# A nanobody against the helical face of NblA

A tyrosine stands out on the helical face of NblA, the cyanobacterial phycobilisome degradation protein: every CDR loop of our starting nanobody reaches it. The structures and binding outcomes here are all computed predictions, not measurements.

Target: MKPSQVIFPKFPVKQIAKRIIHMRQITRIDQQLFMSALLAKASLSLEEQTLVQEIYDGLNRGLIRVVE

Starting nanobody: QVQLQESGGGLVQAGGSLRLSCAASGRAGSIILSGWFRQAPGKEREFVAAIMKAGDLTYDADSVKGRFAISRDNAKNTVYLQMNSLKPEDTAVYYCAAGEMRIIGGRPNINDYWGQGTQVTVSS

A model of the two together, with the target as the first chain:
């Protein structure tokens, strides 16, 4: 069963992800935008998928700081 | 393939509590992000909460902050949504969603999966 359309911010995943990587930190607002956009997006480009991998790995290894 | 099965919905009085479960099967170990969305009749689906193992991140939408809590049990590949102090406006179909990441040929491959939804009805 495929659910109906969701309401999400219009920020593209790529721009959000690039900001997080550049700043080496993820804020509470970034978390909301990133996680909700990632779950709702039907497909990601190869570039977007690479950026998501970089953020995930950076969080796992402590290279991206979680901030408020 | 990843399959998601929701459970725990039902009818509850205002002020009551429910706990929703989302059990993941198949390649559940490759899930990097899980969350809950809800859709009330005549409204667009809205984000409720999400959890990501990397960075130990959880996020709750403002409309449910302080009342709902997302958590996960890694051993069971199950994500929970604890819903407290329920209000009639929480009435909706609740959908579990998960983002999977695998590395195939040295490249990330990310896919979304959704459950079928479970009805939550809060009577006044």
């Amino acid at each position: 069963m495929k659910p109906s359309q969701v309401i999400f911010p219009k920020f593209p995943v790529k721009q959000i992800a690039k900001r997080i990587i550049h700043m080496r930190q993820i804020t509470r607002i970034d978390q909301q935008l990133f996680m909700s956009a990632l779950l709702a997006k039907a497909s990601l480009s190869l570039e977007e998928q690479t950026l998501v991998q970089e953020i995930y790995d950076g969080l796992n290894r402590g290279l991206i700081r979680v901030v408020e | 393939q990843v399959q998601l099965q929701e459970s725990g919905g039902g009818l509850v009085q205002a002020g009551g509590s429910l706990r929703l479960s989302c059990a993941a099967s198949g390649r559940a170990g490759s899930i990097i992000l899980s969350g809950w969305f809800r859709q009330a009749p005549g409204k667009e689906r809205e984000f409720v909460a999400a959890i990501m193992k990397a960075g130990d991140l959880t996020y709750d939408a403002d409309s449910v902050k302080g009342r709902f809590a997302i958590s996960r049990d890694n051993a069971k590949n199950t994500v929970y949504l604890q819903m407290n102090s329920l209000k009639p406006e929480d009435t909706a179909v609740y959908y579990c969603a998960a983002g999977e990441m695998r590395i195939i040929g040295g490249r990330p491959n990310i896919n979304d999966y959704w459950g079928q939804g479970t009805q939550v009805t809060v009577s006044s």

Numbering is sequential along each chain, with no antibody scheme. The tyrosine is target Tyr56, met by binder Ile32, Met52, Ala54 and Met101. Nearby, target Met35, Leu38 and Leu39 form a hydrophobic patch under binder Leu33. Each mutant is built on the best design so far, the incumbent, and compared with it.

## CDR2 along the edge of the site

L57P is likely, relative to the incumbent, to be severely detrimental to binding. Binder Leu57 rests on target Gln31 and Val66, and with proline the nanobody cannot be placed reliably. Proline shortens the side chain and constrains the backbone, and either could be responsible.

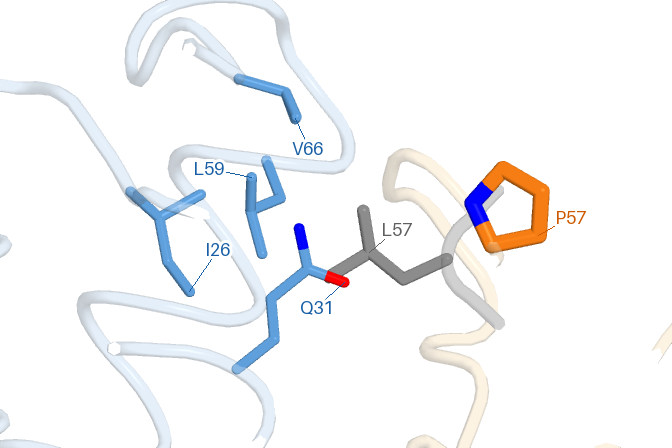
L57P, with the old side chain gray, the new one orange, and target Ile26, Gln31, Leu59 and Val66 blue. Here and below, any dashes link polar atoms that lie close in one sampled model; only those that persist from model to model count as bonds in the text.

For the A54N mutant, predicted affinity declines sharply. Binder Ala54 lies against target Tyr56, where a larger, polar amide may be hard to accommodate. The mutant's placement is too uncertain to confirm that.

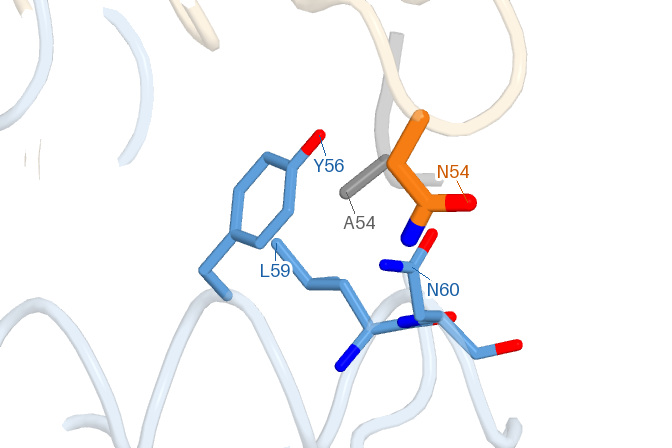
A54N laid onto the earlier pose, beside target Tyr56, Leu59 and Asn60.

Modelled next is L57F, which appears to impair binding badly. Leucine's fit against target Gln31 and Val66 gives way to an ill-defined complex. Phenylalanine is also hydrophobic, so shape probably matters at this position.

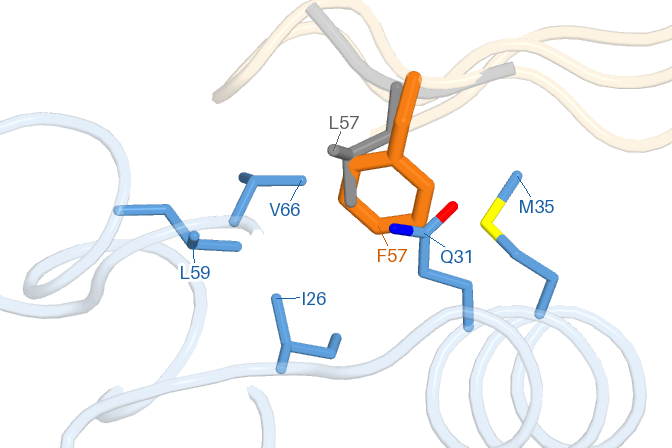
L57F among target Ile26, Gln31, Met35, Leu59 and Val66.

## CDR3 and CDR2 across the helices

Against the incumbent, M101S wins on predicted affinity and is carried forward. Binder Met101 lies on target Gln53 and Tyr56, whereas serine makes no lasting contact. The nanobody shifts, however, bringing its Leu57 onto target Ile26 and its Gly106 backbone into a hydrogen bond with target Gln49. The gain plausibly comes from this repositioning.

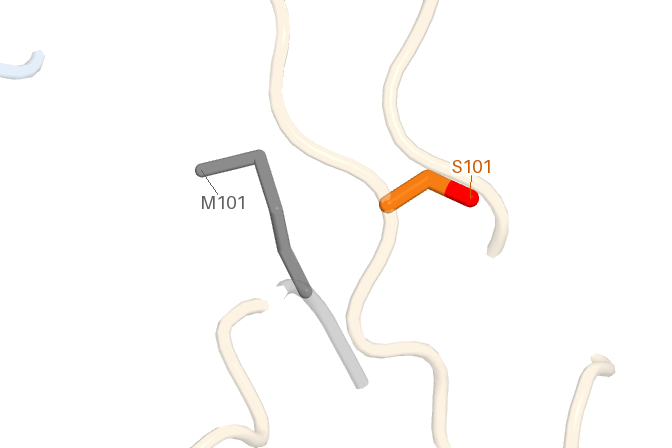
M101S, with the old binder laid onto the new pose and no target residue near enough to draw.

Y59W is likely to be strongly detrimental to binding. Like tyrosine, tryptophan covers target Gln32, Met35, Ser36 and Leu39, but binder Ala50 comes off target Leu39 and binder Met52 off target Phe34. The larger ring may prop its neighbours away from the helix.

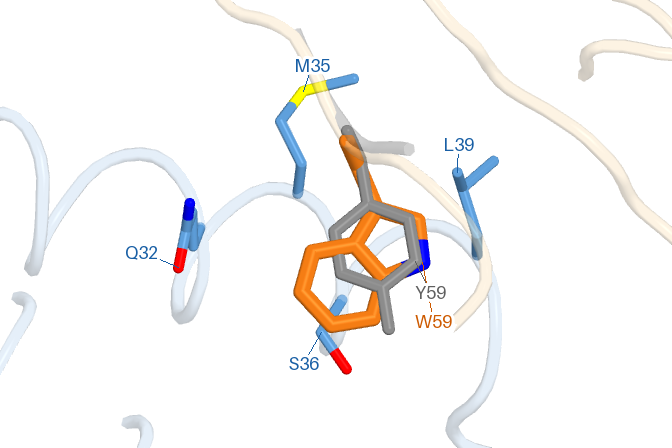
Y59W against target Gln32, Met35, Ser36 and Leu39.

For I103L, predicted affinity holds about steady, so the incumbent stays. Binder Ile103 touches target Val52 and Gln53, while leucine keeps only Gln53, suggesting that the valine contact contributes little.

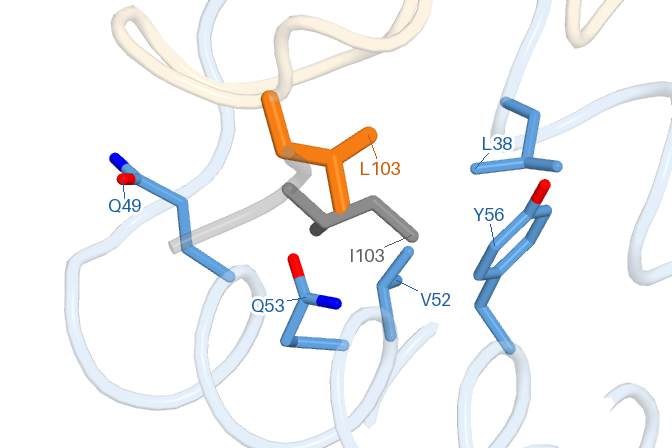
I103L near target Leu38, Gln49, Val52, Gln53 and Tyr56.

The modelled G105L edit appears to leave binding essentially unaffected and is not kept. Glycine and leucine alike only graze target Gln49. A new backbone hydrogen bond between binder Gly106 and target Leu44 may offset the packing that binder Ala50, Ala54 and Ile103 lose on target Leu39, Asn60 and Gln53, respectively.

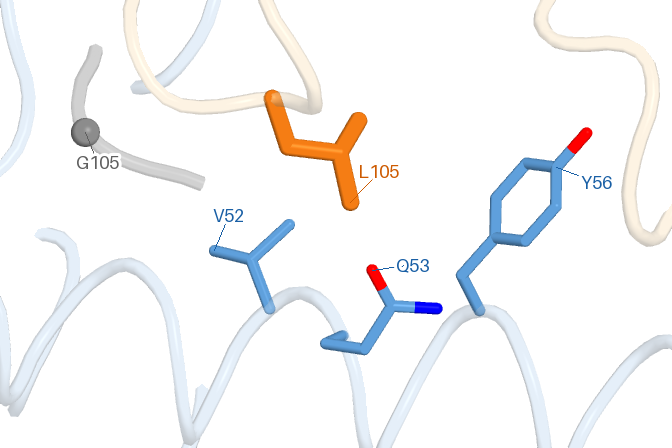
G105L near target Val52, Gln53 and Tyr56, with the old binder laid onto the new pose.

R107I roughly ties with the incumbent on predicted affinity and is also left behind. Binder Arg107 hydrogen-bonds to the backbone of target Ala40 and Ala42 and leans on Ala40 and Leu44. Isoleucine instead meets target Leu38, Lys41, Gln49 and Val52, its backbone bonding to Lys41 and Gln53. Binder Ile103 loses target Gln53, and binder Gly106 its bond to target Gln49, so the exchanges seem to cancel.

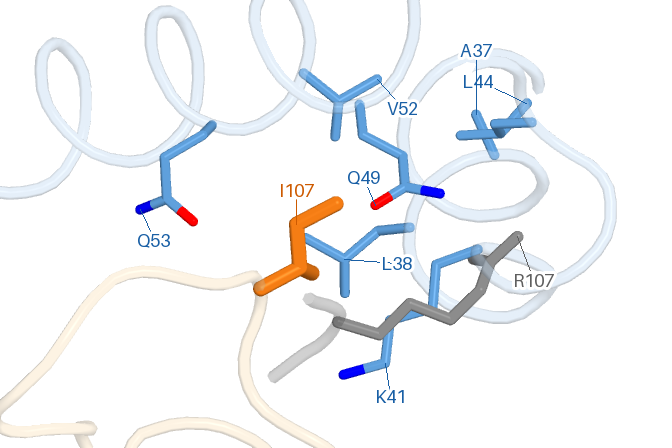
R107I among target Leu38, Lys41, Leu44, Gln49, Val52 and Gln53.

## The base of CDR3

D112N is likely to be beneficial for binding, and it joins the incumbent. Binder Asp112 has no stable partner on the target, but asparagine hydrogen-bonds to the backbone of target Leu38 and Lys41, where the helix runs into a loop. An amide can donate to exposed carbonyls as a carboxylate cannot, which may explain the gain. The pose also shifts: binder Leu33 settles on target Met35 and Leu38, binder Phe37 replaces Phe47 and Ala50 on target Leu39, and binder Met52 leaves target Met35.

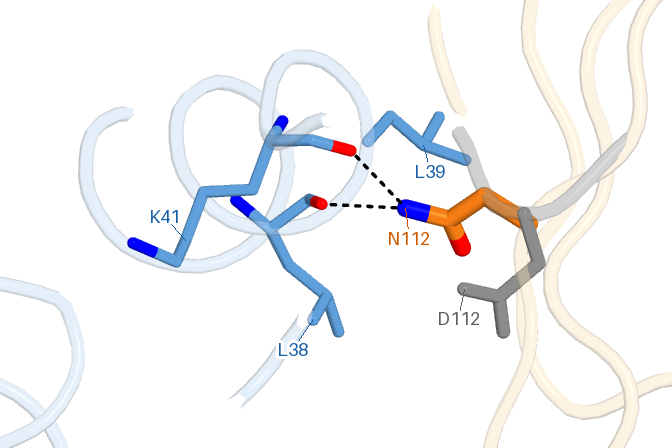
D112N beside target Leu38, Leu39 and Lys41, with the old binder laid onto the new pose.

For G99L, predicted affinity improves, and the edit is kept. Binder Gly99 scarcely reaches target Leu39, whereas leucine sits against target Leu38. Burying this hydrophobic surface apparently outweighs the loss of binder Asn112's hydrogen bond to that same residue.

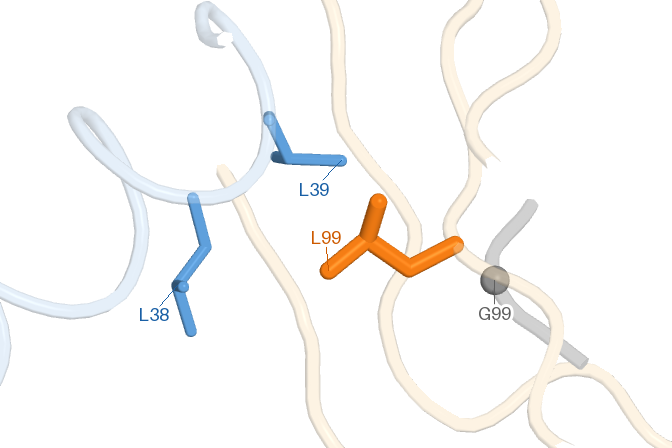
G99L beside target Leu38 and Leu39.

The reversion S101M appears to enhance modelled binding and enters the incumbent. Binder Ser101 by now hydrogen-bonds to target Gln53; methionine trades that for packing against Gln53 and Tyr56. The framework engages too: binder Asp60 makes a backbone hydrogen bond and Asp62 a salt bridge to target Arg28, while binder Trp114 meets target Ala40. Since serine was favored earlier, the preference here seems to depend on the pose and the intervening edits.

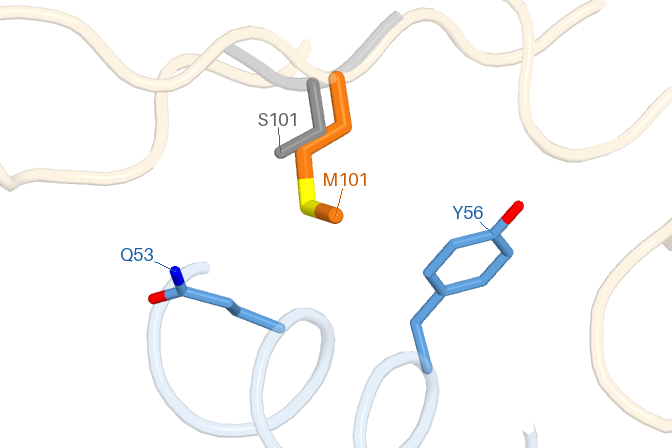
S101M against target Gln53 and Tyr56.

## The hydrophobic patch and its flanks

G35W is likely to be highly detrimental to binding. Binder Gly35 only brushes target Leu39. Tryptophan makes fuller contact, while binder Phe47 moves from target Ser36 to Leu39 and binder Met52 reaches target Phe34. But binder Phe37 loses target Leu39 and binder Ala50 loses target Met35, suggesting that the ring disrupts an already well-fitted surface.

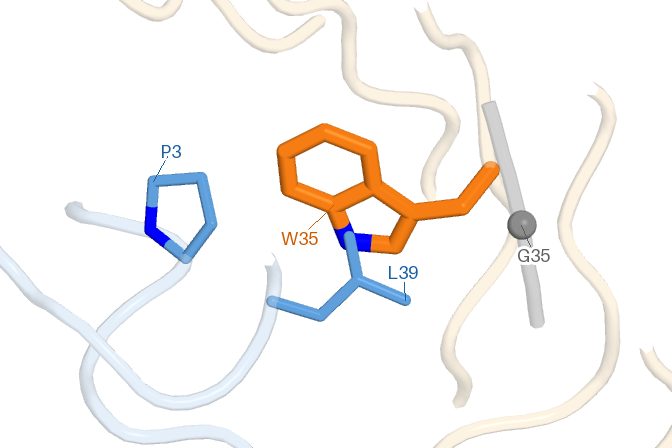
G35W with target Pro3 and Leu39.

Against the incumbent, P108K loses on predicted affinity. Binder Pro108 rests on target Gln49 and Gln53; lysine retains only Gln53, although binder Leu99 picks up target Leu39. Proline's compact ring may both fit the helix better and steady the loop.

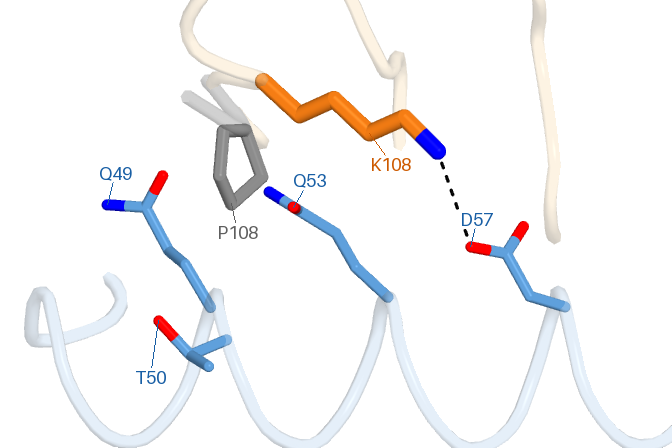
P108K near target Gln49, Thr50, Gln53 and Asp57.

When Y59W is tried on the present incumbent, predicted affinity again declines steeply. Both rings lie against target Arg28 and Gln32, but only tyrosine hydrogen-bonds to Gln32. The framework's links to target Arg28 and Ala40, through binder Asp60, Asp62 and Trp114, also disappear. Excess bulk would explain the result in both backgrounds.

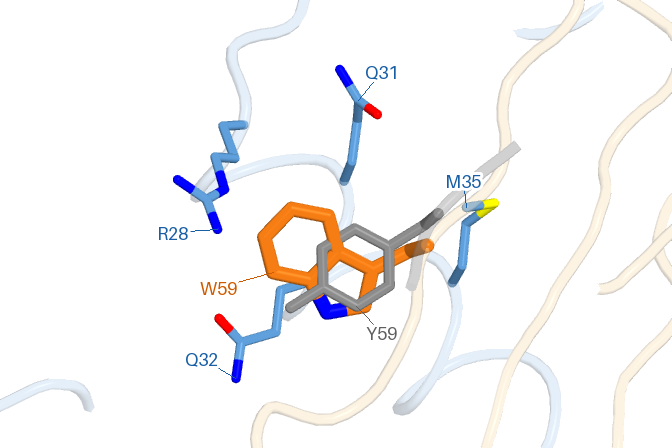
Y59W beside target Arg28, Gln31, Gln32 and Met35.

As modelled, I110M appears to leave binding much as it is, and isoleucine stays. Both residues contact target Leu44, Gln49 and Val52 and make a backbone hydrogen bond to Gln49. Methionine also reaches target Gln53, without evident benefit.

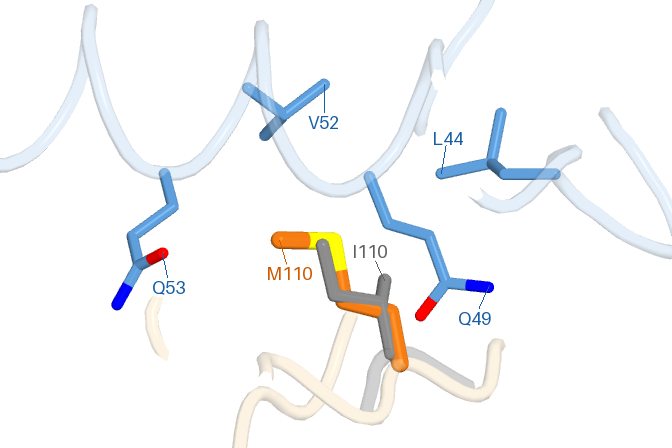
I110M among target Leu44, Gln49, Val52 and Gln53.

L33A loses heavily to the incumbent on predicted affinity. Binder Leu33 spans target Met35, Leu38 and Leu39, while alanine hardly reaches Leu39. The framework's links to target Arg28 and Ala40 go as well, so this leucine probably helps seat the whole nanobody.

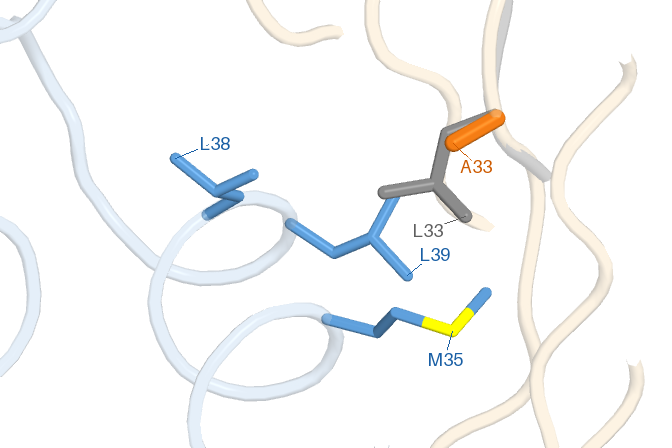
L33A over target Met35, Leu38 and Leu39.

G35I is likely to be very detrimental to binding. Isoleucine presses on target Leu39, which glycine merely skims, and the pose shifts. Binder Tyr59 gains target Met35, but binder Leu33, Phe47 and Asp60 lose target Leu39, Ser36 and Arg28, respectively. As with tryptophan, added bulk seems to displace more useful contacts.

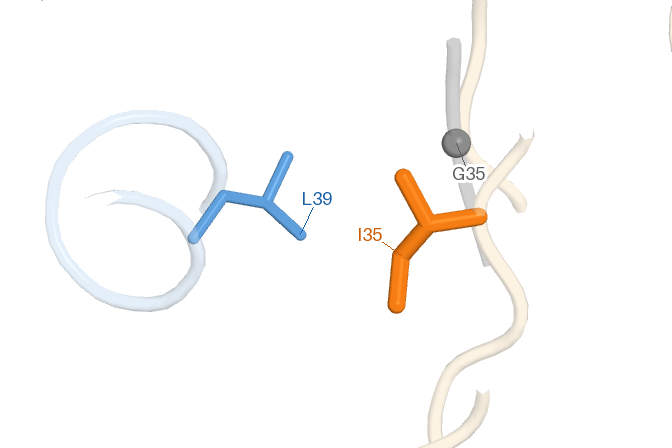
G35I beside target Leu39.

For I32V, predicted affinity is about unchanged, and the incumbent stands. Both side chains rest on target Tyr56, so isoleucine's extra carbon looks dispensable.

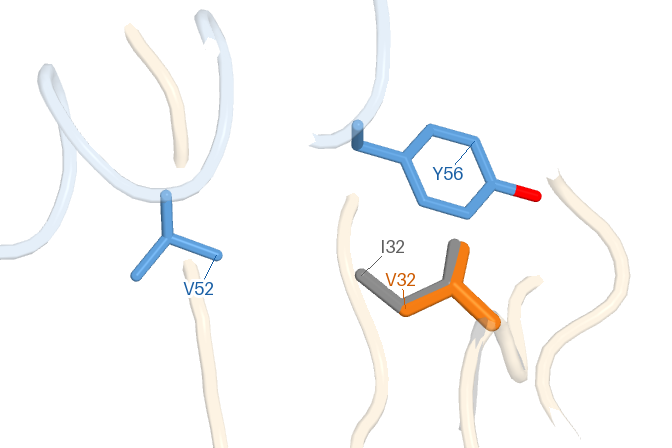
I32V near target Val52 and Tyr56.

## The whole interface

The best design carries G99L and D112N, with binder position 101 back at methionine, and is predicted to bind far better than the start.

Final nanobody: QVQLQESGGGLVQAGGSLRLSCAASGRAGSIILSGWFRQAPGKEREFVAAIMKAGDLTYDADSVKGRFAISRDNAKNTVYLQMNSLKPEDTAVYYCAALEMRIIGGRPNINNYWGQGTQVTVSS

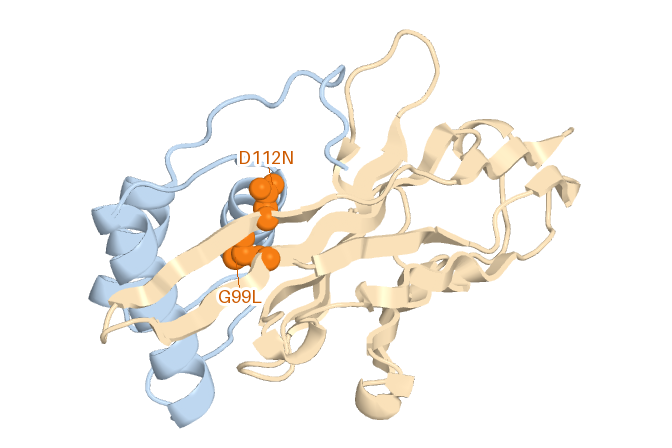
The final complex, with the target pale blue, the binder pale orange, and the G99L and D112N side chains as orange spheres.

The predictions favor close hydrophobic cover of target Met35, Leu38 and Leu39, supplied by binder Leu33 and Leu99 alongside Phe37 and Phe47, with glycine at binder position 35 leaving room. Where that helix ends, they prefer asparagine to aspartate at binder position 112, which in the final complex bonds to the backbone of target Leu39 and Lys41.

Around target Gln49, Gln53 and Tyr56, they favor binder Ala54, Pro108 and, in this pose, Met101, while binder positions 32, 103 and 110 tolerate the similar hydrophobic residues tried. On the other flank, they favor binder Leu57 against target Gln31 and Val66, and binder Tyr59 bonded to target Gln32. Binder Asp60 and Asp62 engage target Arg28, though no edit tests them directly.

The predictions argue against trimming binder Leu33, putting bulky residues at binder position 35, or replacing binder Ala54 with asparagine, Leu57 with proline or phenylalanine, Tyr59 with tryptophan, or Pro108 with lysine. Extra hydrophobic bulk is expected to help where it reaches the target without dislodging the packing around it.